Interviewer: What is the target?

Designer: A cyclophilin TM1367-like domain-containing protein from a Thermoproteota archaeon, possibly just one domain of it. The site combines a strand surface with a short helix and nearby loops. Every structure and binding effect we discuss is computed, not measured.

Interviewer: Here is the target sequence: MLEGVGEYTIKMRTKSGTIKILLTRHLSPITVERLHKSVPLSGLTIKTKDLLYISVNLEGRLERPLRRLKKGQLAFSPANKSIIIALEDLDIDFPVTPLGEVIEGMEVLTSLGTGEKVVLFN

And the starting binder, a nanobody numbered sequentially along its chain: EVQLVESGGGLVQPGGSLRLSCTTSTSILISFNVGWYRQAPGKQRELVASITTGGIPTYADSMKGRFTISRDNARNTVFLEMNNLTTEDTAVYYCNARLPGSRTSGVSYWGQGTQVTVSS

Predicted starting complex, target first:
């Protein structure tokens, strides 16, 4: 991915390995840029059946909101103060700001539980 | 695992004040709506106050401006300040953290409770 074309690759370090994430600026320009500029950014996991939440101290608003996510899609939930990664395709009954997708390491996410520290970084 | 811990309860005289605290063993409380509930002996558990992740409070009508809920995300803590206490406020006070959003999320945690006793 070439820098300056609206896509950024970042990583998430976990106890079980590192995940690669593609951020796609045109999905939510303001929020994607804010996230990209905030790394390194620490968070804590909240694991549910269908979603992994990463509780973060990141300011954000709803931007081009979605209510359906595909497996591996990354979004921000202002209401949860969390980055969310979809573990399966699903409809959700709250709106989220789309950010991008996991491009490598989805299997690492299955081993994570709740309360685990992760770091998003370049 | 994640545990909610309440503190700040105790014995106080009528007219007195107490500050209750709710925190977690991990620093995830910033992502949850938090409510304080109370249960007096022989009565149903009732909502006292709640606060959203964005810091917007809601109070039960019966609290009549005597209680203040607040959150300090830097300290991973939610507080309940209780003023002008009466014997009717005697109860075990519980903290509940609930993940906002989907009615299907189901993720919430309760603390063990902290006793508040208002007695002369």
């Amino acid at each position: 991915m070439l820098e300056g074309v609206g896509e950024y690759t970042i990583k998430m370090r976990t106890k079980s390995g590192t995940i690669k994430i593609l951020l796609t600026r045109h999905l939510s320009p303001i929020t994607v840029e804010r996230l990209h500029k905030s790394v390194p950014l620490s968070g804590l996991t909240i694991k549910t059946k269908d979603l992994l939440y990463i509780s973060v101290n990141l300011e954000g608003r709803l931007e081009r909101p979605l209510r359906r996510l595909k497996k591996g899609q990354l979004a921000f939930s202002p209401a949860n103060k969390s980055i969310i990664i979809a573990l399966e395709d699903l409809d959700i009954d709250f709106p989220v700001t789309p950010l991008g997708e996991v491009i490598e390491g989805m299997e690492v996410l299955t081993s994570l539980g709740t309360g685990e520290k992760v770091v998003l970084f370049n | 695992e994640v545990q909610l811990v309440e503190s700040g309860g105790g014995l106080v005289q009528p007219g007195g004040s107490l500050r209750l605290s709710c925190t977690t063993s991990t620093s995830i409380l910033i992502s949850f709506n938090v409510g304080w509930y109370r249960q007096a002996p022989g009565k149903q558990r009732e909502l006292v106050a709640s606060i959203t992740t964005g810091g917007i409070p809601t109070y039960a009508d019966s609290m009549k401006g005597r209680f203040t809920i607040s959150r300090d995300n830097a300290r991973n803590t939610v507080f309940l300040e209780m003023n002008n206490l009466t014997t009717e406020d005697t109860a075990v006070y519980y903290c509940n953290a609930r993940l906002p959003g989907s009615r299907t999320s189901g993720v919430s945690y309760w603390g063990q409770g902290t006793q508040v006793t208002v007695s002369s």

How do they meet?

Designer: The binder's Ile28 and Phe32 in CDR1 and Leu99 in CDR3 cover the target's Leu44, Ile46 and Tyr53. Binder Ser31 hydrogen-bonds to target Ser55, Ser82 and the Asn80 backbone. In CDR2, Thr53 meets target Ala79, while CDR3 also reaches target Asn80 and Asp93. Each step is compared with the parent, the best design so far.

Interviewer: So if I introduce I30Q, S31R and L99Y into the binder, does binding go down?

Designer: Yes, it is predicted to drop. Gln30 makes no steady contact. Arg31 reaches target Leu44 and Ser55 but gives up serine's hydrogen bonds to Asn80 and Ser82, which Tyr99 picks up. The pose shifts, and binder Thr53 leaves target Ala79. The larger side chains may not fit the original arrangement, though I can't blame any one substitution.

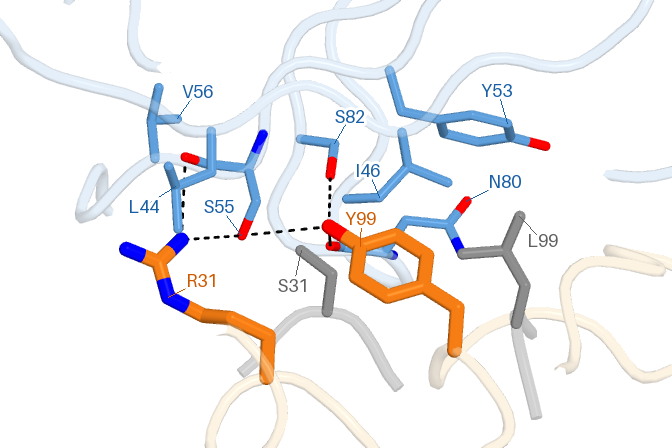
L99Y and S31R near target Ile46, Tyr53, Ser55, Asn80 and Ser82, with old side chains gray, new ones orange and target residues blue. Each close-up shows one of several predicted models, with close polar atoms joined by dashes; the text follows the consensus of the predictions, so the two can differ.

Interviewer: I'm thinking about P100T in CDR3. Worth it?

Designer: Probably, yes. A gain in binding is predicted. Proline offers a backbone hydrogen bond to target Asn80, whereas threonine rests against Ala79. It also frees the backbone from proline's ring, which may help the loop settle. This becomes the parent.

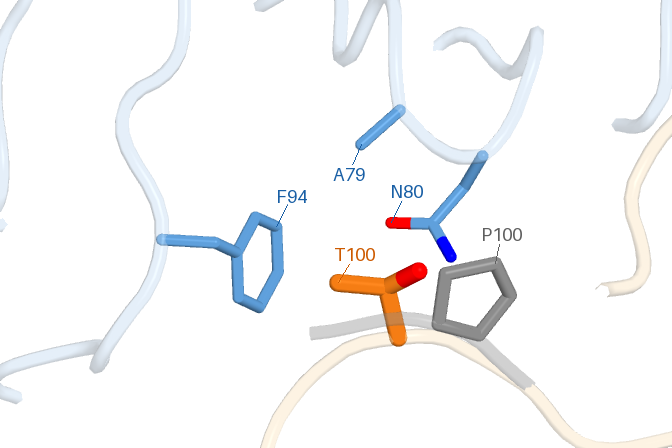
P100T beside target Ala79, Asn80 and Phe94.

Interviewer: Weaker or stronger: the binder with I30R and G54D?

Designer: Stronger, by prediction. Ile30 only grazes the target, while Arg30 lies against its Asn57. In CDR2, Gly54 has no steady contact, but Asp54 forms a salt bridge with target Lys81. CDR3 also trades a contact with target Tyr53 for one with Thr48. The charge pairing is a plausible reason, but the substitutions arrive together, and both carry forward.

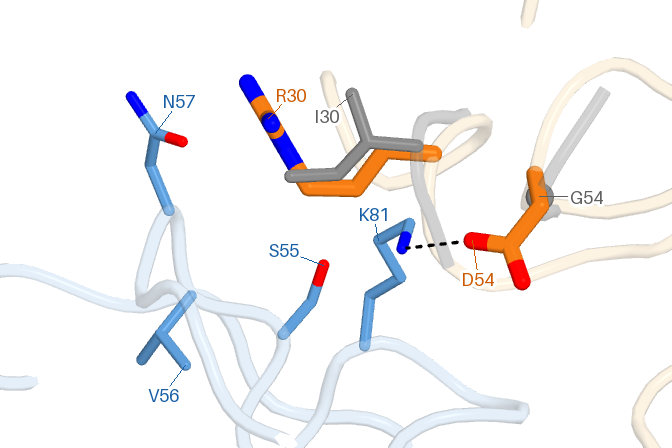
I30R and G54D with target Ser55, Val56, Asn57 and Lys81.

Interviewer: Does the variant with T53D and S105N bind the target more tightly than the parent?

Designer: No, predicted binding is far weaker, with no reliable pose to inspect. In the parent, binder Thr53 hydrogen-bonds to the target's Ala79 backbone and nestles against Ala79 and Lys81, while Ser105 touches target Thr48. Aspartate may suit that close fit poorly, even with a lysine nearby, but Asn105 could contribute too.

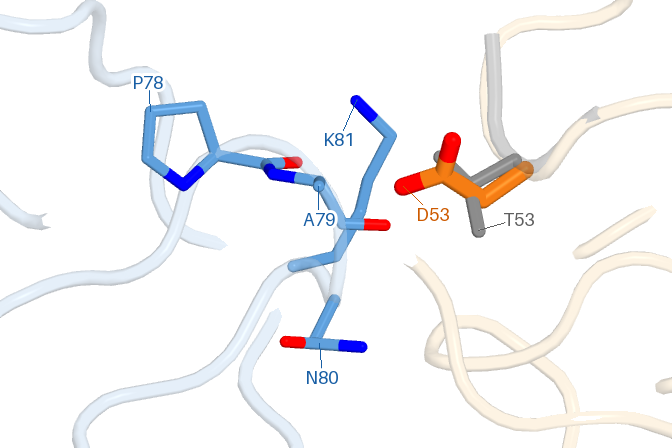
T53D laid onto the parent's pose, near target Pro78, Ala79, Asn80 and Lys81.

Interviewer: With I28F, is binding tightened or loosened?

Designer: Loosened, by the look of the prediction. Ile28 touches both Leu44 and Ile46 on the target, and the phenylalanine keeps only Leu44. Binder Arg30 gains a hydrogen bond to the target's Val56 backbone, apparently not enough to compensate. In this parent, the ring seems to cover the hydrophobic patch less well.

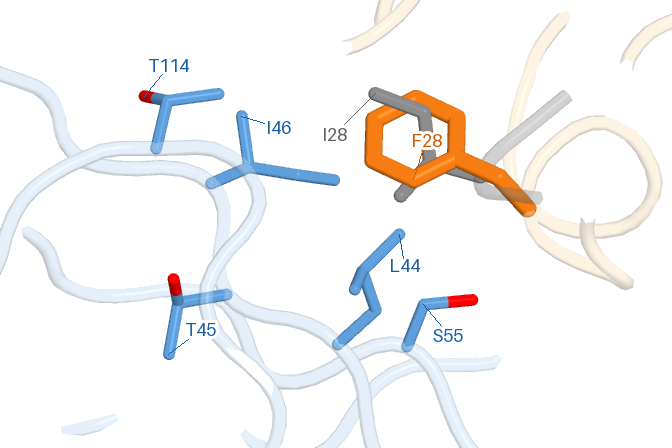
I28F with target Leu44, Ile46 and Thr114.

Interviewer: Does binding survive S31I, G101L and S102G intact?

Designer: No, it is predicted to weaken sharply, and no convincing pose emerges. The parent's Gly101 and Ser102 only brush the target around Asp93, but Ser31 bonds to target Ser55, Ser82 and Asn80. Isoleucine has no hydroxyl for that job, which makes it a suspect, although the CDR3 substitutions could also reshape their loop.

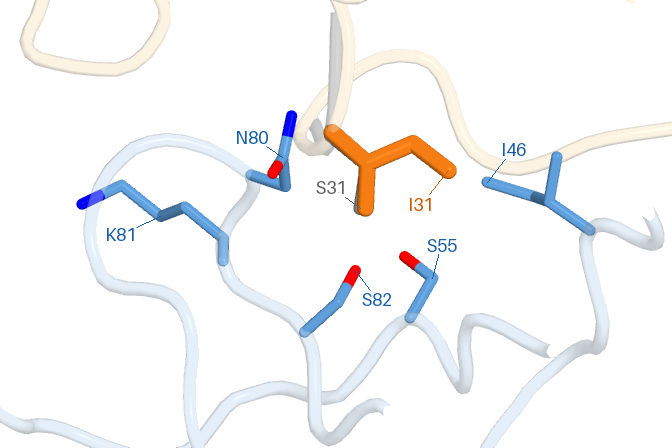
S31I laid onto the parent's pose, among target Ser55, Asn80 and Ser82.

Interviewer: If I introduce S31N, R98K and T100P, does binding go down?

Designer: Yes, it falls in the model. Asn31 keeps serine's hydrogen bonds and adds contact with target Ile46. Neither residue at binder position 98 steadily touches the target. Thr100, which in this parent makes backbone bonds to target Tyr53 and Asn80 and touches Ala79 and Phe94, gives way to a proline with only glancing contacts. Binder Thr53 also loses its packing against target Ala79 and Lys81. Keeping the bonds at position 31 evidently isn't enough.

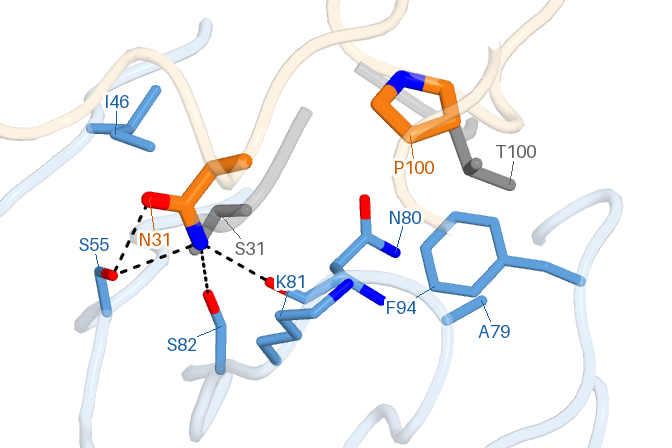
S31N and T100P with target Ile46, Ser55, Ala79, Asn80, Ser82 and Phe94.

Interviewer: What about T26K, I28F and T100P together? Worth it?

Designer: Probably, yes. Binding is predicted to improve. Thr26 hardly reaches target Gly115, whereas the longer Lys26 lies against it and hydrogen-bonds to its backbone. Phe28 now keeps both target Leu44 and Ile46 and adds Thr114. Pro100 retains the backbone bond to target Asn80 but loses threonine's other contacts. All three go into the new parent.

Interviewer: Even though I28F alone is predicted to hurt, and T100P undoes an earlier gain?

Designer: Yes, context matters. Lys26 may hold CDR1 so that the ring sits better, but nothing tests it alone.

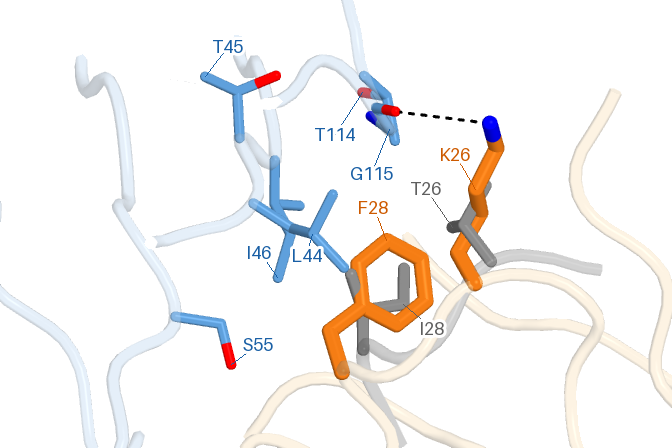
I28F and T26K with target Leu44, Ile46, Thr114 and Gly115.

Interviewer: R30M, P100K and S102H: weaker or stronger?

Designer: Weaker, the model says. Arg30 now spans target Val56, Asn57 and Lys81, and methionine loses Lys81. Yet Lys100 adds a backbone bond to target Tyr53 and contact with Phe94. His102, replacing a serine that scarcely touches, bonds to target Asp50 and meets Leu90 and Ile92. The contacts don't readily explain this result.

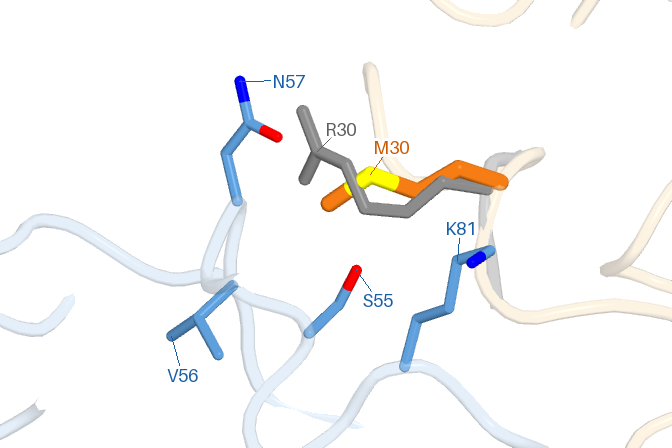
R30M beside target Val56, Asn57 and Lys81.

Interviewer: Does the S27A and S31R variant bind more tightly than the parent?

Designer: No, binding is expected to be much weaker, and the pose becomes uncertain. Ser27 only skims target Leu44. Ser31 bonds to target Ser55, Ser82 and the backbone of Asn80 and Lys81, so I suspect arginine is too bulky for that niche. That fits the other variants at position 31, though all include further substitutions.

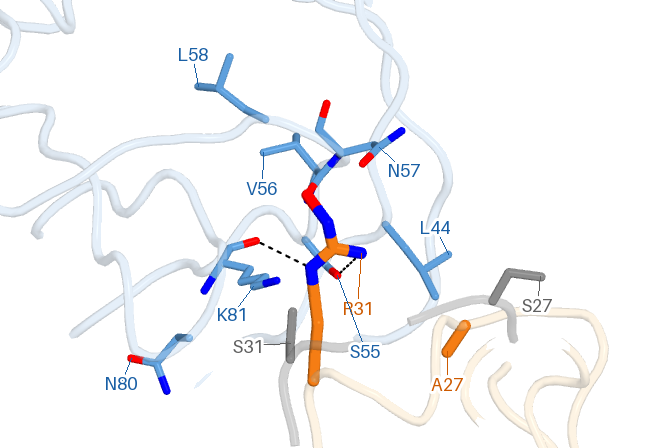
S31R and S27A near target Leu44, Ser55, Asn80 and Lys81.

Interviewer: With R30S and T53D, is binding tightened or loosened?

Designer: Greatly loosened, going by the prediction, with no dependable pose. Serine is probably too short to reproduce Arg30's reach across target Val56, Asn57 and Lys81. Aspartate again replaces the threonine fitted against target Ala79 and Lys81. Either could be responsible.

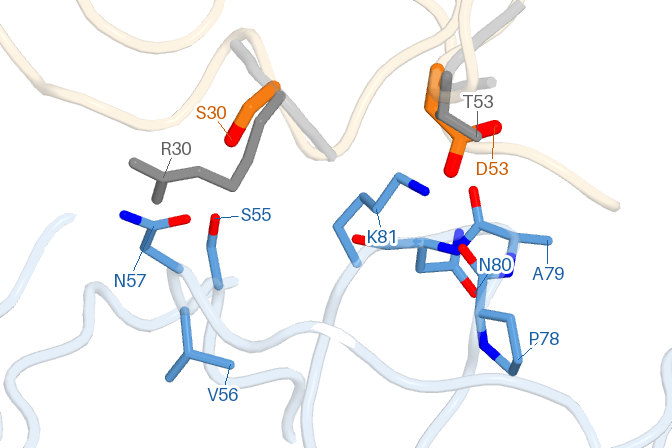
R30S and T53D laid onto the parent's pose, with target Val56, Asn57, Ala79 and Lys81.

Interviewer: Does binding survive R30Y intact?

Designer: No, a large loss is predicted. Tyrosine keeps target Val56 and Asn57 and bonds to the Ser55 backbone, but drops Lys81. Binder Ser31 and Thr53 lose their Lys81 contacts too, and Phe28 leaves target Thr114. This substitution stands alone, so it suggests that arginine helps seat its neighbours in a way a rigid ring cannot.

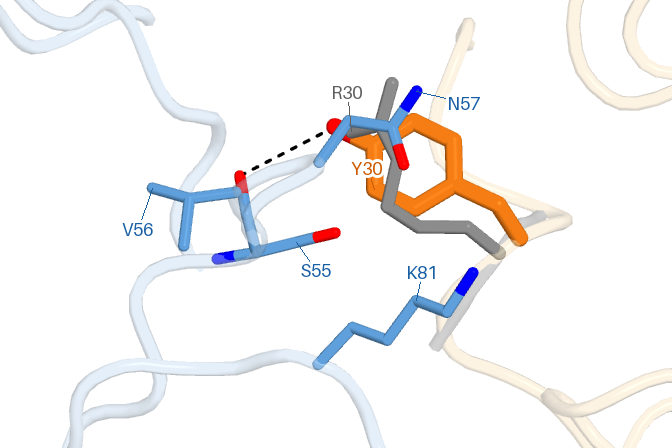
R30Y with target Ser55, Val56, Asn57 and Lys81.

Interviewer: And if I introduce L99R, does binding go down?

Designer: Yes, steeply in the prediction, leaving no trustworthy pose. Leu99 sits against target Ile46 and Tyr53, and arginine would bring a charge onto that hydrophobic surface. Together with the earlier tyrosine variant, this suggests a preference for a compact, nonpolar side chain.

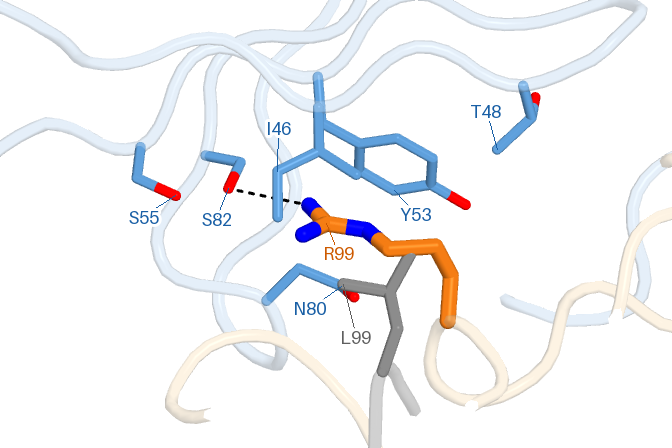
L99R near target Ile46, Thr48 and Tyr53.

Interviewer: I'm considering R30G, D54S and Y109F. Worth it?

Designer: Probably not; binding is predicted to fall a long way. Gly30 gives up arginine's packing and just brushes target Lys81, and Ser54 loses the salt bridge to it. Binder position 109 grazes target Thr114 either way. Binder Ser31 and Thr53 also let go of Lys81, and Ser31 loses target Ser82. The likely problem is the unravelling around that lysine.

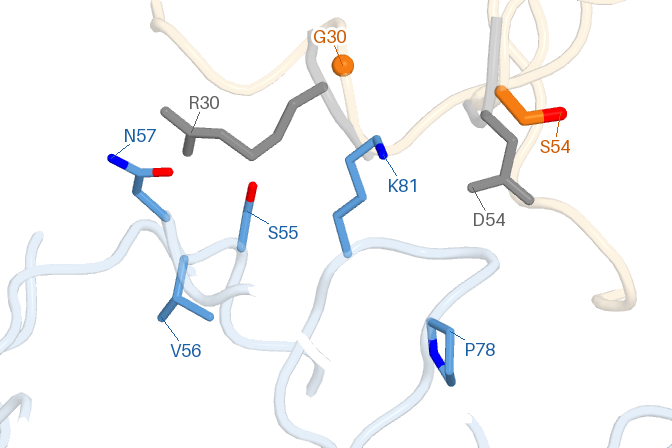
R30G and D54S with target Val56, Asn57 and Lys81.

Interviewer: Weaker or stronger with T53N?

Designer: Much weaker, as modelled. Asparagine keeps the hydrogen bond to the target's Ala79 backbone and still engages Lys81, but loses threonine's packing against Ala79. Binder Ser31 loses its bonds to target Lys81 and Ser82, while CDR3 gains contacts with Asn80 and Asp91. Threonine's small, branched shape seems to matter, which would fit the aspartate variants too.

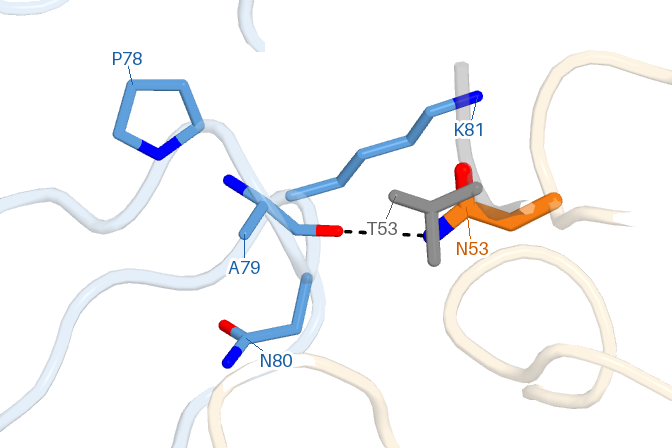
T53N beside target Pro78, Ala79, Asn80 and Lys81.

Interviewer: Does the variant with F28Q and R30S bind more tightly than the parent?

Designer: No, computed binding is far weaker, and no credible pose is found. Polar glutamine replaces the ring covering target Leu44, Ile46 and Thr114, while serine replaces the long arginine beside Val56, Asn57 and Lys81. Both plausibly cost packing, but I can't separate them.

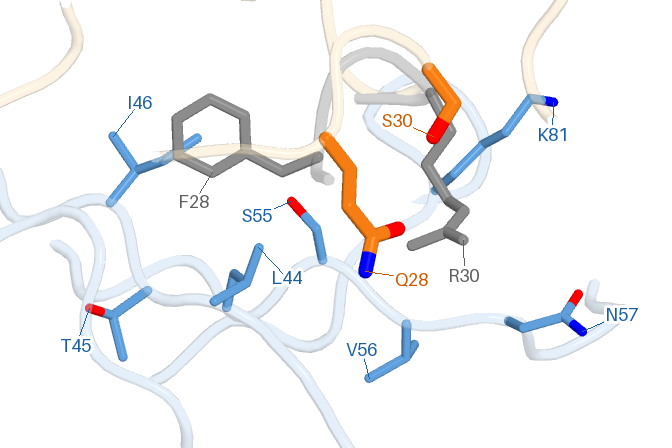
F28Q and R30S with target Leu44, Ile46, Val56, Asn57 and Lys81.

Interviewer: Which design comes out best overall?

Designer: The one with T26K, I28F, I30R and G54D, and proline back at position 100. It is predicted to bind far better than the start, with a confidently modelled interface.

Its sequence is: EVQLVESGGGLVQPGGSLRLSCTTSKSFLRSFNVGWYRQAPGKQRELVASITTDGIPTYADSMKGRFTISRDNARNTVFLEMNNLTTEDTAVYYCNARLPGSRTSGVSYWGQGTQVTVSS

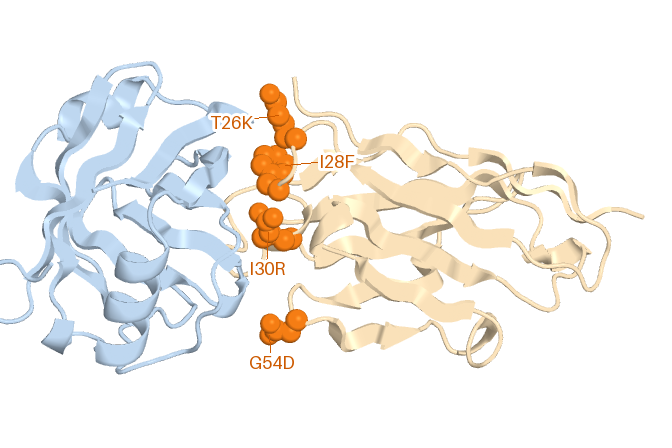
The whole final complex, with the target pale blue, the binder pale orange and side chains that differ from the start as orange spheres.

Interviewer: So what does this target want from a binder?

Designer: The predictions favor hydrophobic cover for its Leu44, Ile46 and Tyr53, supplied by binder Phe28, Phe32 and Leu99. The ring at 28 is favored only alongside Pro100 and Lys26, which reaches the target's Gly115 backbone. Around target Lys81, they favor a long arginine at binder position 30, a small hydrogen-bonding serine at 31, a threonine at 53 fitted against target Ala79, and an aspartate at 54 for the salt bridge. Binder position 100 can be proline or threonine, depending on context, with its backbone bonded to target Asn80.

They argue against a charge at binder position 99, bulk at 31, aspartate or asparagine at 53, and a short or aromatic side chain at 30. Above all, they disfavor loosening the cluster around target Lys81, even in exchange for new contacts elsewhere.